A phenylalanine on a proline-flanked loop marks one edge of the binding site on the TATA-box-binding protein 2-like of Panonychus citri. From there the site runs across a β-sheet to another loop, which carries an arginine and a further phenylalanine. The binder is a helical minibinder of 78 residues.

Target sequence: MVLIEDIVVNNIVMSFKLNDKLDRVKVKESFPSVDYPKRFSGGILKLDGGCLLIFNSGKINVTGVKSYEAAFNLIDKFCDIYPDNLYKTEAKVVNIVAHSRLITNFIYSRLDSFPYCSYEPELFPGVHVKVDNSNVIFIIFKRTGRVTVTGIRDIIELNKYFDLFKRIYRA

Starting binder sequence: NNEEKIIQLFKLAVILFDEAKSNGDKEAKEYGKSLLREAFKYIKEYPEDEEIPEEIQIYYQNAYALRSKYKDFKIDEQ

Predicted structure:
Amino acid sequence: MVLIEDIVVNNIVMSFKLNDKLDRVKVKESFPSVDYPKRFSGGILKLDGGCLLIFNSGKINVTGVKSYEAAFNLIDKFCDIYPDNLYKTEAKVVNIVAHSRLITNFIYSRLDSFPYCSYEPELFPGVHVKVDNSNVIFIIFKRTGRVTVTGIRDIIELNKYFDLFKRIYRA
Amino acid sequence: NNEEKIIQLFKLAVILFDEAKSNGDKEAKEYGKSLLREAFKYIKEYPEDEEIPEEIQIYYQNAYALRSKYKDFKIDEQ
Repeated sequence: MVLIEDIVVNNIVMSFKLNDKLDRVKVKESFPSVDYPKRFSGGILKLDGGCLLIFNSGKINVTGVKSYEAAFNLIDKFCDIYPDNLYKTEAKVVNIVAHSRLITNFIYSRLDSFPYCSYEPELFPGVHVKVDNSNVIFIIFKRTGRVTVTGIRDIIELNKYFDLFKRIYRA
Repeated sequence: NNEEKIIQLFKLAVILFDEAKSNGDKEAKEYGKSLLREAFKYIKEYPEDEEIPEEIQIYYQNAYALRSKYKDFKIDEQ
């Protein structure tokens, strides 16, 4: 009955809008380690194990976290340290990456049941598989049976997509 | 288009680094590095007086935050 291991979230990317534009001078003074790469409009800041991409417009992308709570904590910390009164006005999940692992040996012929499958091992060692016509993609590593999903934008849907993958794979 | 291609290369590189970390797969790690090198090759084709597209900046940050301080492939060091 059990086909895959427990599902593990690898990474969440969230995008936040703040109530006001940001001043690079104030950002640099508040966070001396912030890096503004040549030709980037955004500053890159490592903070508490995550990473912020900070745009002057007040848009901040948070990544390197494994929960929504962790992302909110990072943006709140940024706002608390910045010298002006900042608060988030919008939050959007951009991407969720998660993985599991097939407990049994990988059976390549079962991929014929998926609506989309692409495998070019000379270019990429994993098999790209779709379970529906969304932007959600599963990547299966044949040697280890690791099954990674990307393109999910709502954590509630994570179990739904893995359940659909399992149903089609067993067929 | 080059923007979509660069974004895909960064996304795939992260997945390869994740696979490499989880099982010590040196081959997956080298594939990931190769994808990063290819992404930077395409980035260099942007005119030097133009800002790198914002979406590319986001996925570069994602790759940077997840798998390491890839000092070898920082944009400023090219």

All structures here are predicted, and every effect on binding comes from a model's scoring of the interface, not from measurement. Each trial is compared with the parent sequence, meaning the best design up to that point.

In the starting model, binder helices 1 and 2 meet target F124 and P125, and helix 1 also covers target I139, F141 and R146. A binder loop runs alongside target R39, and helix 3 lies across the sheet from target F55 to C51.

Trial 1 combines E19V, E50Y and K69V, and the variant is expected to be a much weaker binder. In the parent sequence, E19 of helix 1 rests against target F141, hydrogen-bonds to T144 and forms a salt bridge with R146. Binder E50, in the loop, has a backbone hydrogen bond with target R39, while binder K69 has no consistent partner. The variant cannot be placed reliably, so its contacts are unknown. Valine can reproduce neither polar interaction of E19, which is a plausible cause, although the three mutations are not separated.

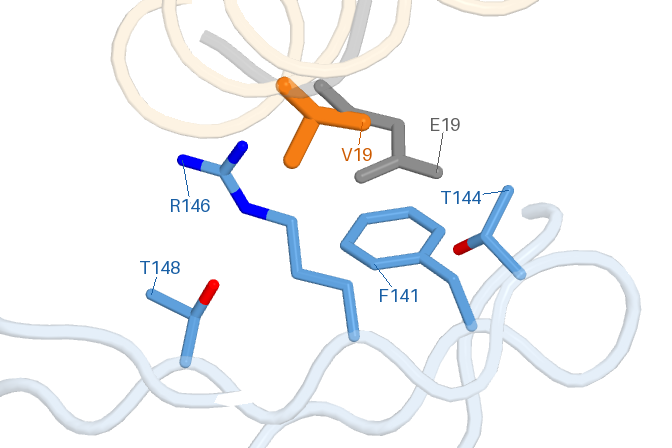
E19V, with the variant laid onto the parent pose, showing the old side chain in gray, the new one in orange and target F141, T144, R146 and T148 in blue. Each close-up shows one of several predicted models, with close polar atoms joined by dashes; the discussion ignores those that don't recur across predictions.

Trial 2 introduces D18W, L35W and Q57N, and the modelled interaction gets much weaker. Binder D18 in helix 1 originally hydrogen-bonds to target N10 and pairs with R146, and binder L35 in helix 2 touches target F124. In helix 3, Q57 lies against target F40 and F55 and hydrogen-bonds to S41 and to the backbone of S41 and G42. No dependable binding mode emerges for the variant. The lost charge, the bulky indoles and the shortened amide could each contribute.

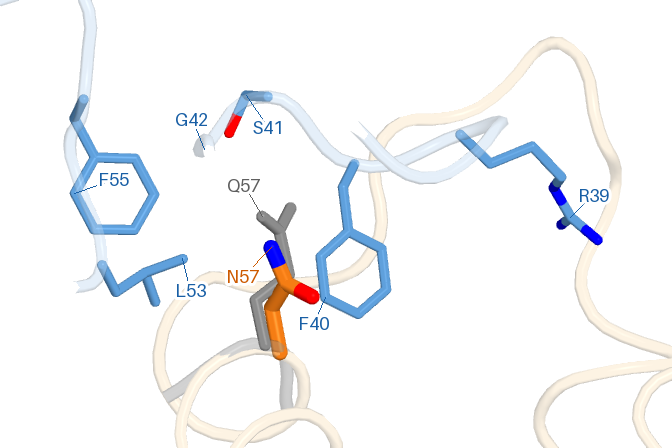
Q57N, with the variant laid onto the parent pose, beside target R39, F40, S41, G42, L53 and F55.

In trial 3, Q8N, A65L and L66F give a design that is superior by the score. Binder A65 in helix 3 reaches only target C51, whereas leucine also reaches K46 and T63. Binder positions 8 and 66 make no steady contact before or after. Elsewhere, binder Y31 gains a hydrogen bond to the backbone of target P121, and the binder's tail loses packing against target F40 and K38. Fuller coverage of the sheet by leucine is the likeliest explanation, though it is not tested alone. All three mutations are carried forward.

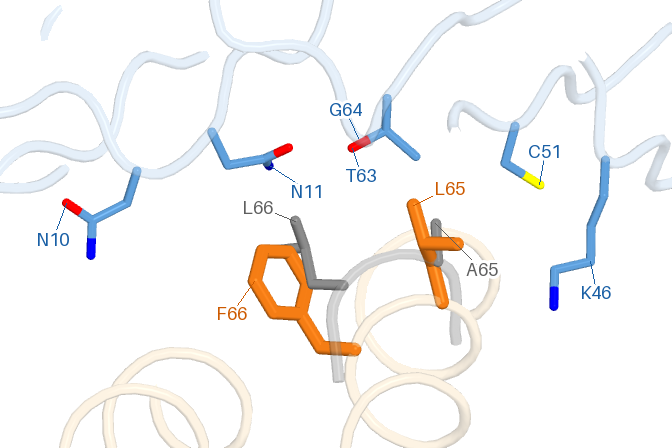
A65L and L66F with target N10, N11, K46, C51, T63 and G64.

Trial 4 pairs E51M with N62I, and the result is far inferior by the score. Binder loop residue 51 shifts its contact from target S41 to R39. In helix 3, N62 hydrogen-bonds to target N11 and T63, while isoleucine only packs against V13 and T63. Covering a threonine hydroxyl without offering it a partner may be costly, but the methionine could share the responsibility.

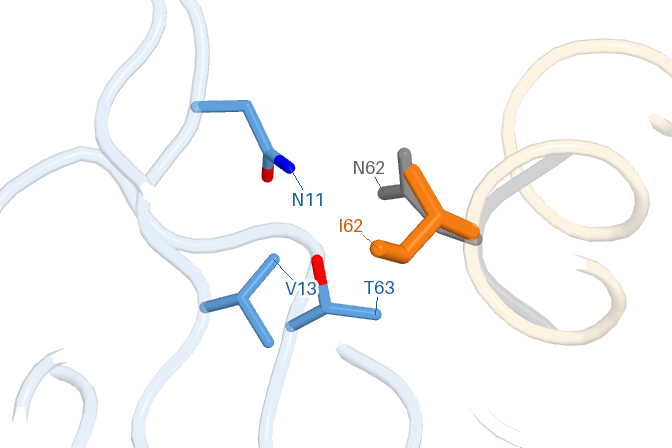
N62I with target N11, V13 and T63.

With I15A and F66L, trial 5 is expected to yield a much weaker binder. I15 of helix 1 sits on a patch formed by target I139, F141, T148 and T150, which alanine scarcely reaches. The hydrogen bonds from binder D18 to target N10 and from binder Y31 to target P121 disappear, although binder E27 gains a salt bridge with target R143. Neither side chain at binder position 66 holds a steady contact here, so the loss of nonpolar bulk at position 15 is the more probable cause.

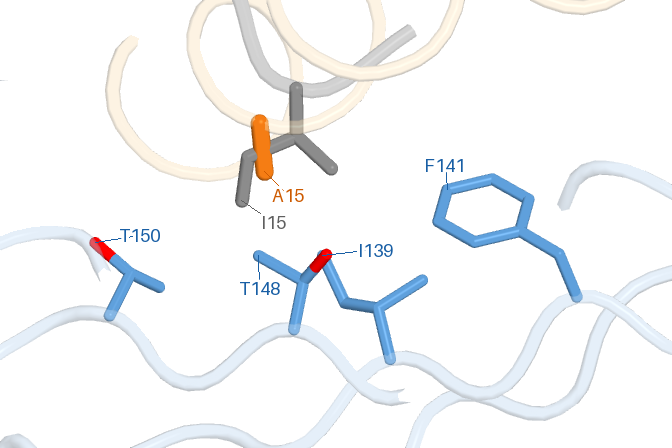
I15A with target I139, F141, T148 and T150.

Trial 6 makes the mutations Y46W, E48Q and Q57H, and the modelled interaction becomes far weaker. In the binder loop, Y46 has a backbone hydrogen bond with target R39, which tryptophan merely brushes. Binder residue 48 is marginal in either form. Histidine at position 57 contacts target F40, G42 and L53 but makes none of the glutamine's hydrogen bonds. Binder P47 and I52 also lose their backbone bonds with target R39, suggesting that the mutations together loosen the hold on this whole target loop.

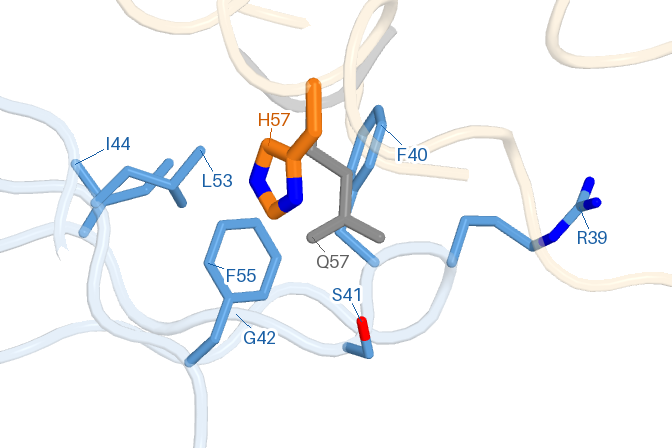
Q57H with target R39, F40, S41, G42, I44, L53 and F55.

Trial 7 tests E51Y and Q61L, and this design is expected to be a stronger binder. Tyrosine extends the contact of binder loop residue 51 from target S41 alone to R39 and F40 as well. In helix 3, leucine gives up the hydrogen bonds of Q61 to the backbone of target C51 and N61 and settles against target I44 and C51. Binder I58 now reaches target V13 and T63, binder Y70 gains a backbone hydrogen bond with target K46, and binder Y60 leaves target I44. Added nonpolar packing appears to outweigh the lost polar contacts, and both mutations enter the parent sequence.

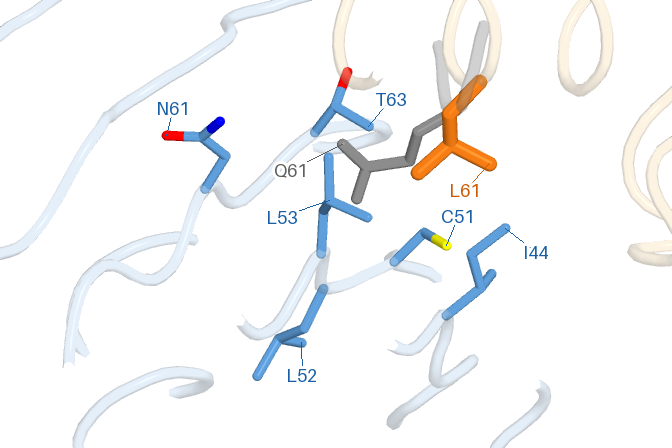
Q61L with target I44, C51, L52, L53, N61 and T63.

In trial 8, S22D and F73A produce a variant that is inferior by the score. S22 of helix 1 hydrogen-bonds to target R146, and aspartate converts this into a salt bridge. F73 in the binder's tail lies against target I44, K46 and C51, contacts that alanine does not keep. Binder I58 also loses target V13 and T63. Removing the ring may cost more than the salt bridge returns, particularly as binder D18 and E19 already place negative charge near that arginine.

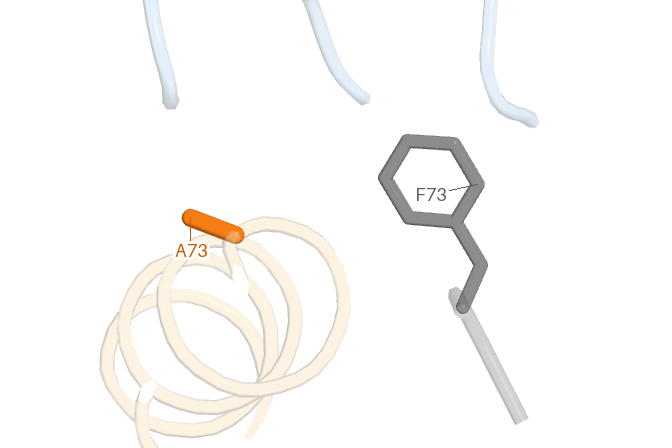
F73A, with the parent binder laid onto the new pose and no target residue near enough to be drawn.

Trial 9 is the single mutation L12I, and the modelled interaction gets much weaker. L12 of helix 1 nestles against target F124 and H128, whereas the isoleucine variant has no well-defined position on the target. The two side chains are isomers of similar hydrophobicity, so shape is the likely issue. Isoleucine branches next to the backbone, which may suit both the helix and the space beside target F124 less well.

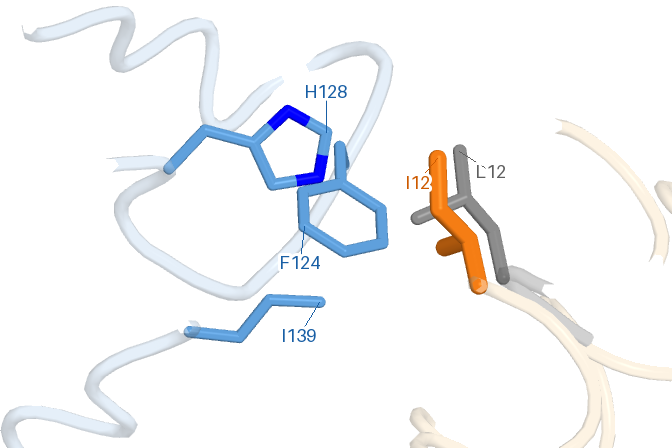
L12I with target F124, H128 and I139.

Trial 10 examines Q57N alone, which is far inferior by the score. The parent glutamine packs against target F40 and F55 while hydrogen-bonding to S41 and G42, and with asparagine the model no longer docks the binder with confidence. The amide is retained but the side chain is one methylene shorter, which suggests that reach matters. This mutation could by itself account for the outcome of trial 2, leaving the effect of the tryptophans there unresolved.

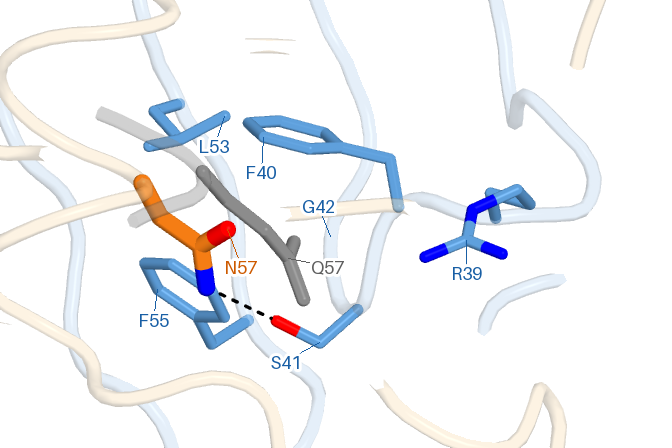
Q57N with target R39, F40, S41, G42, L53 and F55.

Trial 11 is the single mutation A28V, and the modelled interaction gets stronger. A28 of helix 2 has no stable contact with the target, but valine reaches the ring of target P125. Binder E19 also regains its hydrogen bond to target T144. The added methyl groups probably fill a small gap beside the proline, whose ring is a natural partner for an aliphatic side chain. V28 is carried forward.

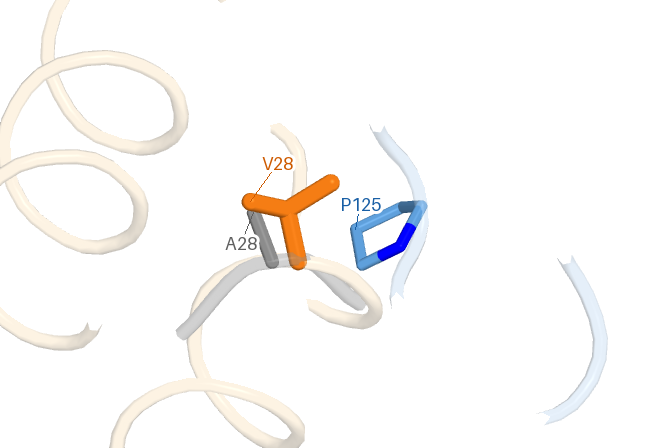
A28V with target P125.

Trial 12 combines L16F, Q57I and N62Q, giving what is expected to be a much weaker binder. L16 of helix 1 fits among target F124, P125 and F141. In helix 3, Q57 hydrogen-bonds to target S41 and G42, and N62 to target N11 and T63. The variant's placement is too uncertain to assign new contacts. Isoleucine cannot form side-chain hydrogen bonds, in keeping with the other results at position 57, but crowding by phenylalanine or the longer amide at position 62 may also matter.

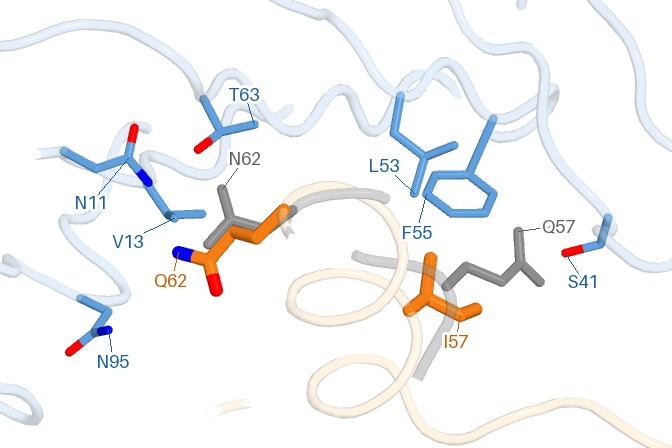
Q57I and N62Q with target N11, V13, S41, L53, F55, T63 and N95.

In trial 13, N23S leaves the modelled interaction essentially unchanged. Both side chains at this helix 1 position only graze target T144, as befits a residue on the rim of the interface. Binder L12 picks up a contact with target H128 without evident benefit, and the parent sequence keeps N23.

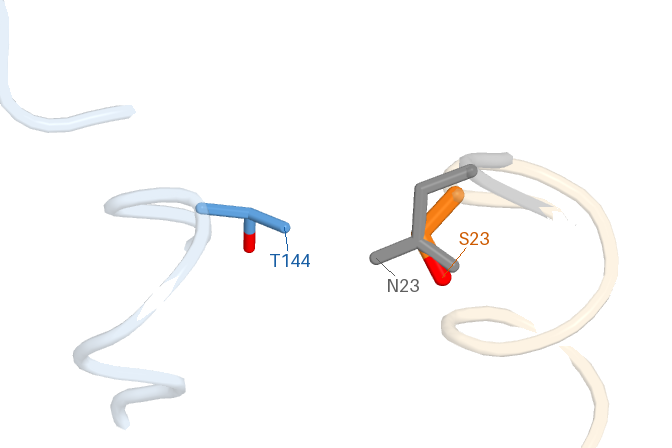
N23S with target T144.

Trial 14 introduces Y31F, I52L, Y59F and N62T, and the design is superior by the score. In helix 2, residue 31 loses its hydroxyl and its bond to the backbone of target P121, but the ring now contacts target E122 and F124 in addition to L123 and P125. Binder L52 preserves the main-chain hydrogen bond with target R39 while losing touch with F40. In helix 3, F59 adds target N95 to the existing V94 contact, and T62 still hydrogen-bonds to target T63, though not to N11. Broader packing by the phenylalanines may explain the gain, but no single mutation can be credited. All four are carried forward.

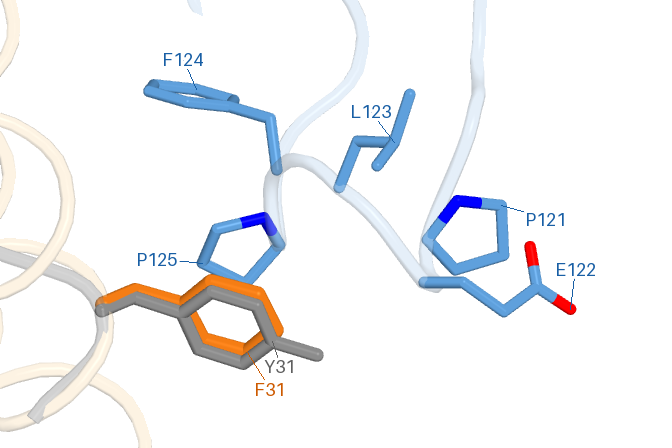
Y31F with target P121, E122, L123, F124 and P125.

Trial 15 tests L35H, which is about equal to the parent sequence by the score. Leucine and histidine at this helix 2 position both lean on target F124, while binder L12 loses its contact with target I139 in the variant. An imidazole can apparently stand in for leucine against the aromatic ring. The mutation is not adopted.

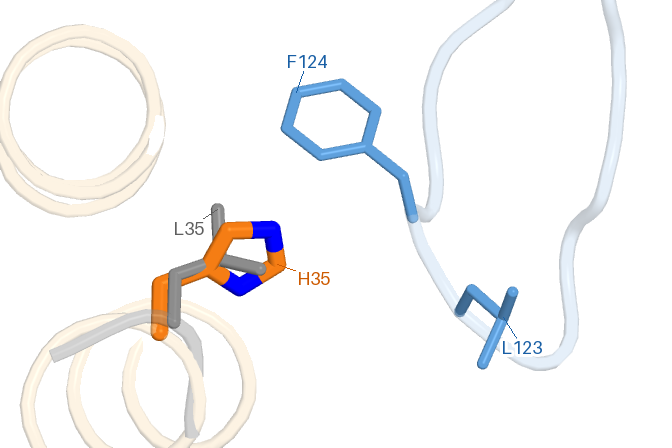
L35H with target L123 and F124.

The best design overall is that of trial 14, which carries Q8N, A28V, Y31F, E51Y, I52L, Y59F, Q61L, N62T, A65L and L66F. Its interface is predicted with confidence, and it is expected to be a much stronger binder than the starting design.

Final binder sequence: NNEEKIINLFKLAVILFDEAKSNGDKEVKEFGKSLLREAFKYIKEYPEDEYLPEEIQIFYLTAYLFRSKYKDFKIDEQ

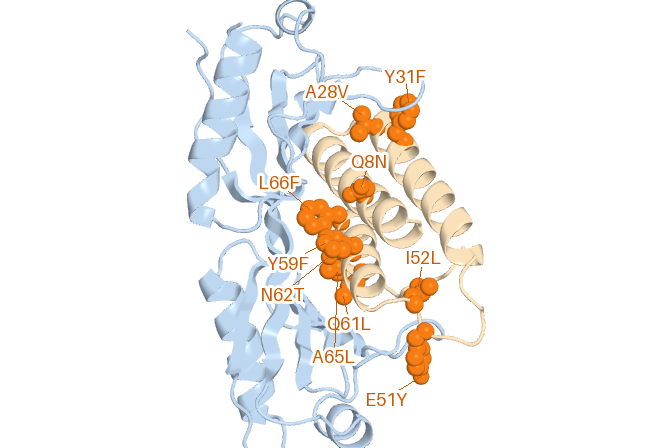
The whole final complex, with the target in pale blue, the binder in pale orange and the side chains that differ from the start as orange spheres.

For this target, the predictions favor a closely fitted nonpolar surface around target F124, P125 and F141. The binder supplies it with leucine at 12 and 16, isoleucine at 15, valine at 28 and phenylalanine at 31, with single mutations supporting the choices at 12 and 28. Alongside, the acidic binder residues D18, E19 and D25 meet target R146 and R143. At the other end, the predictions favor glutamine at binder position 57, bonded to target S41 and G42, together with a loop that holds target R39 through backbone hydrogen bonds and presents a tyrosine at 51. Across the sheet, the preferred designs have aliphatic side chains at binder positions 58, 61 and 65, and a small hydrogen-bonding residue at 62 for target T63.

Binder positions 23 and 35 tolerate serine and histidine, respectively. The clearest changes to avoid are isoleucine at 12 and a shorter amide at 57, conservative though both appear. Less directly, the combined mutations argue against other replacements of Q57, trimming I15 or F73 to alanine, removing the acids that face target R146, and making position 62 purely hydrophobic.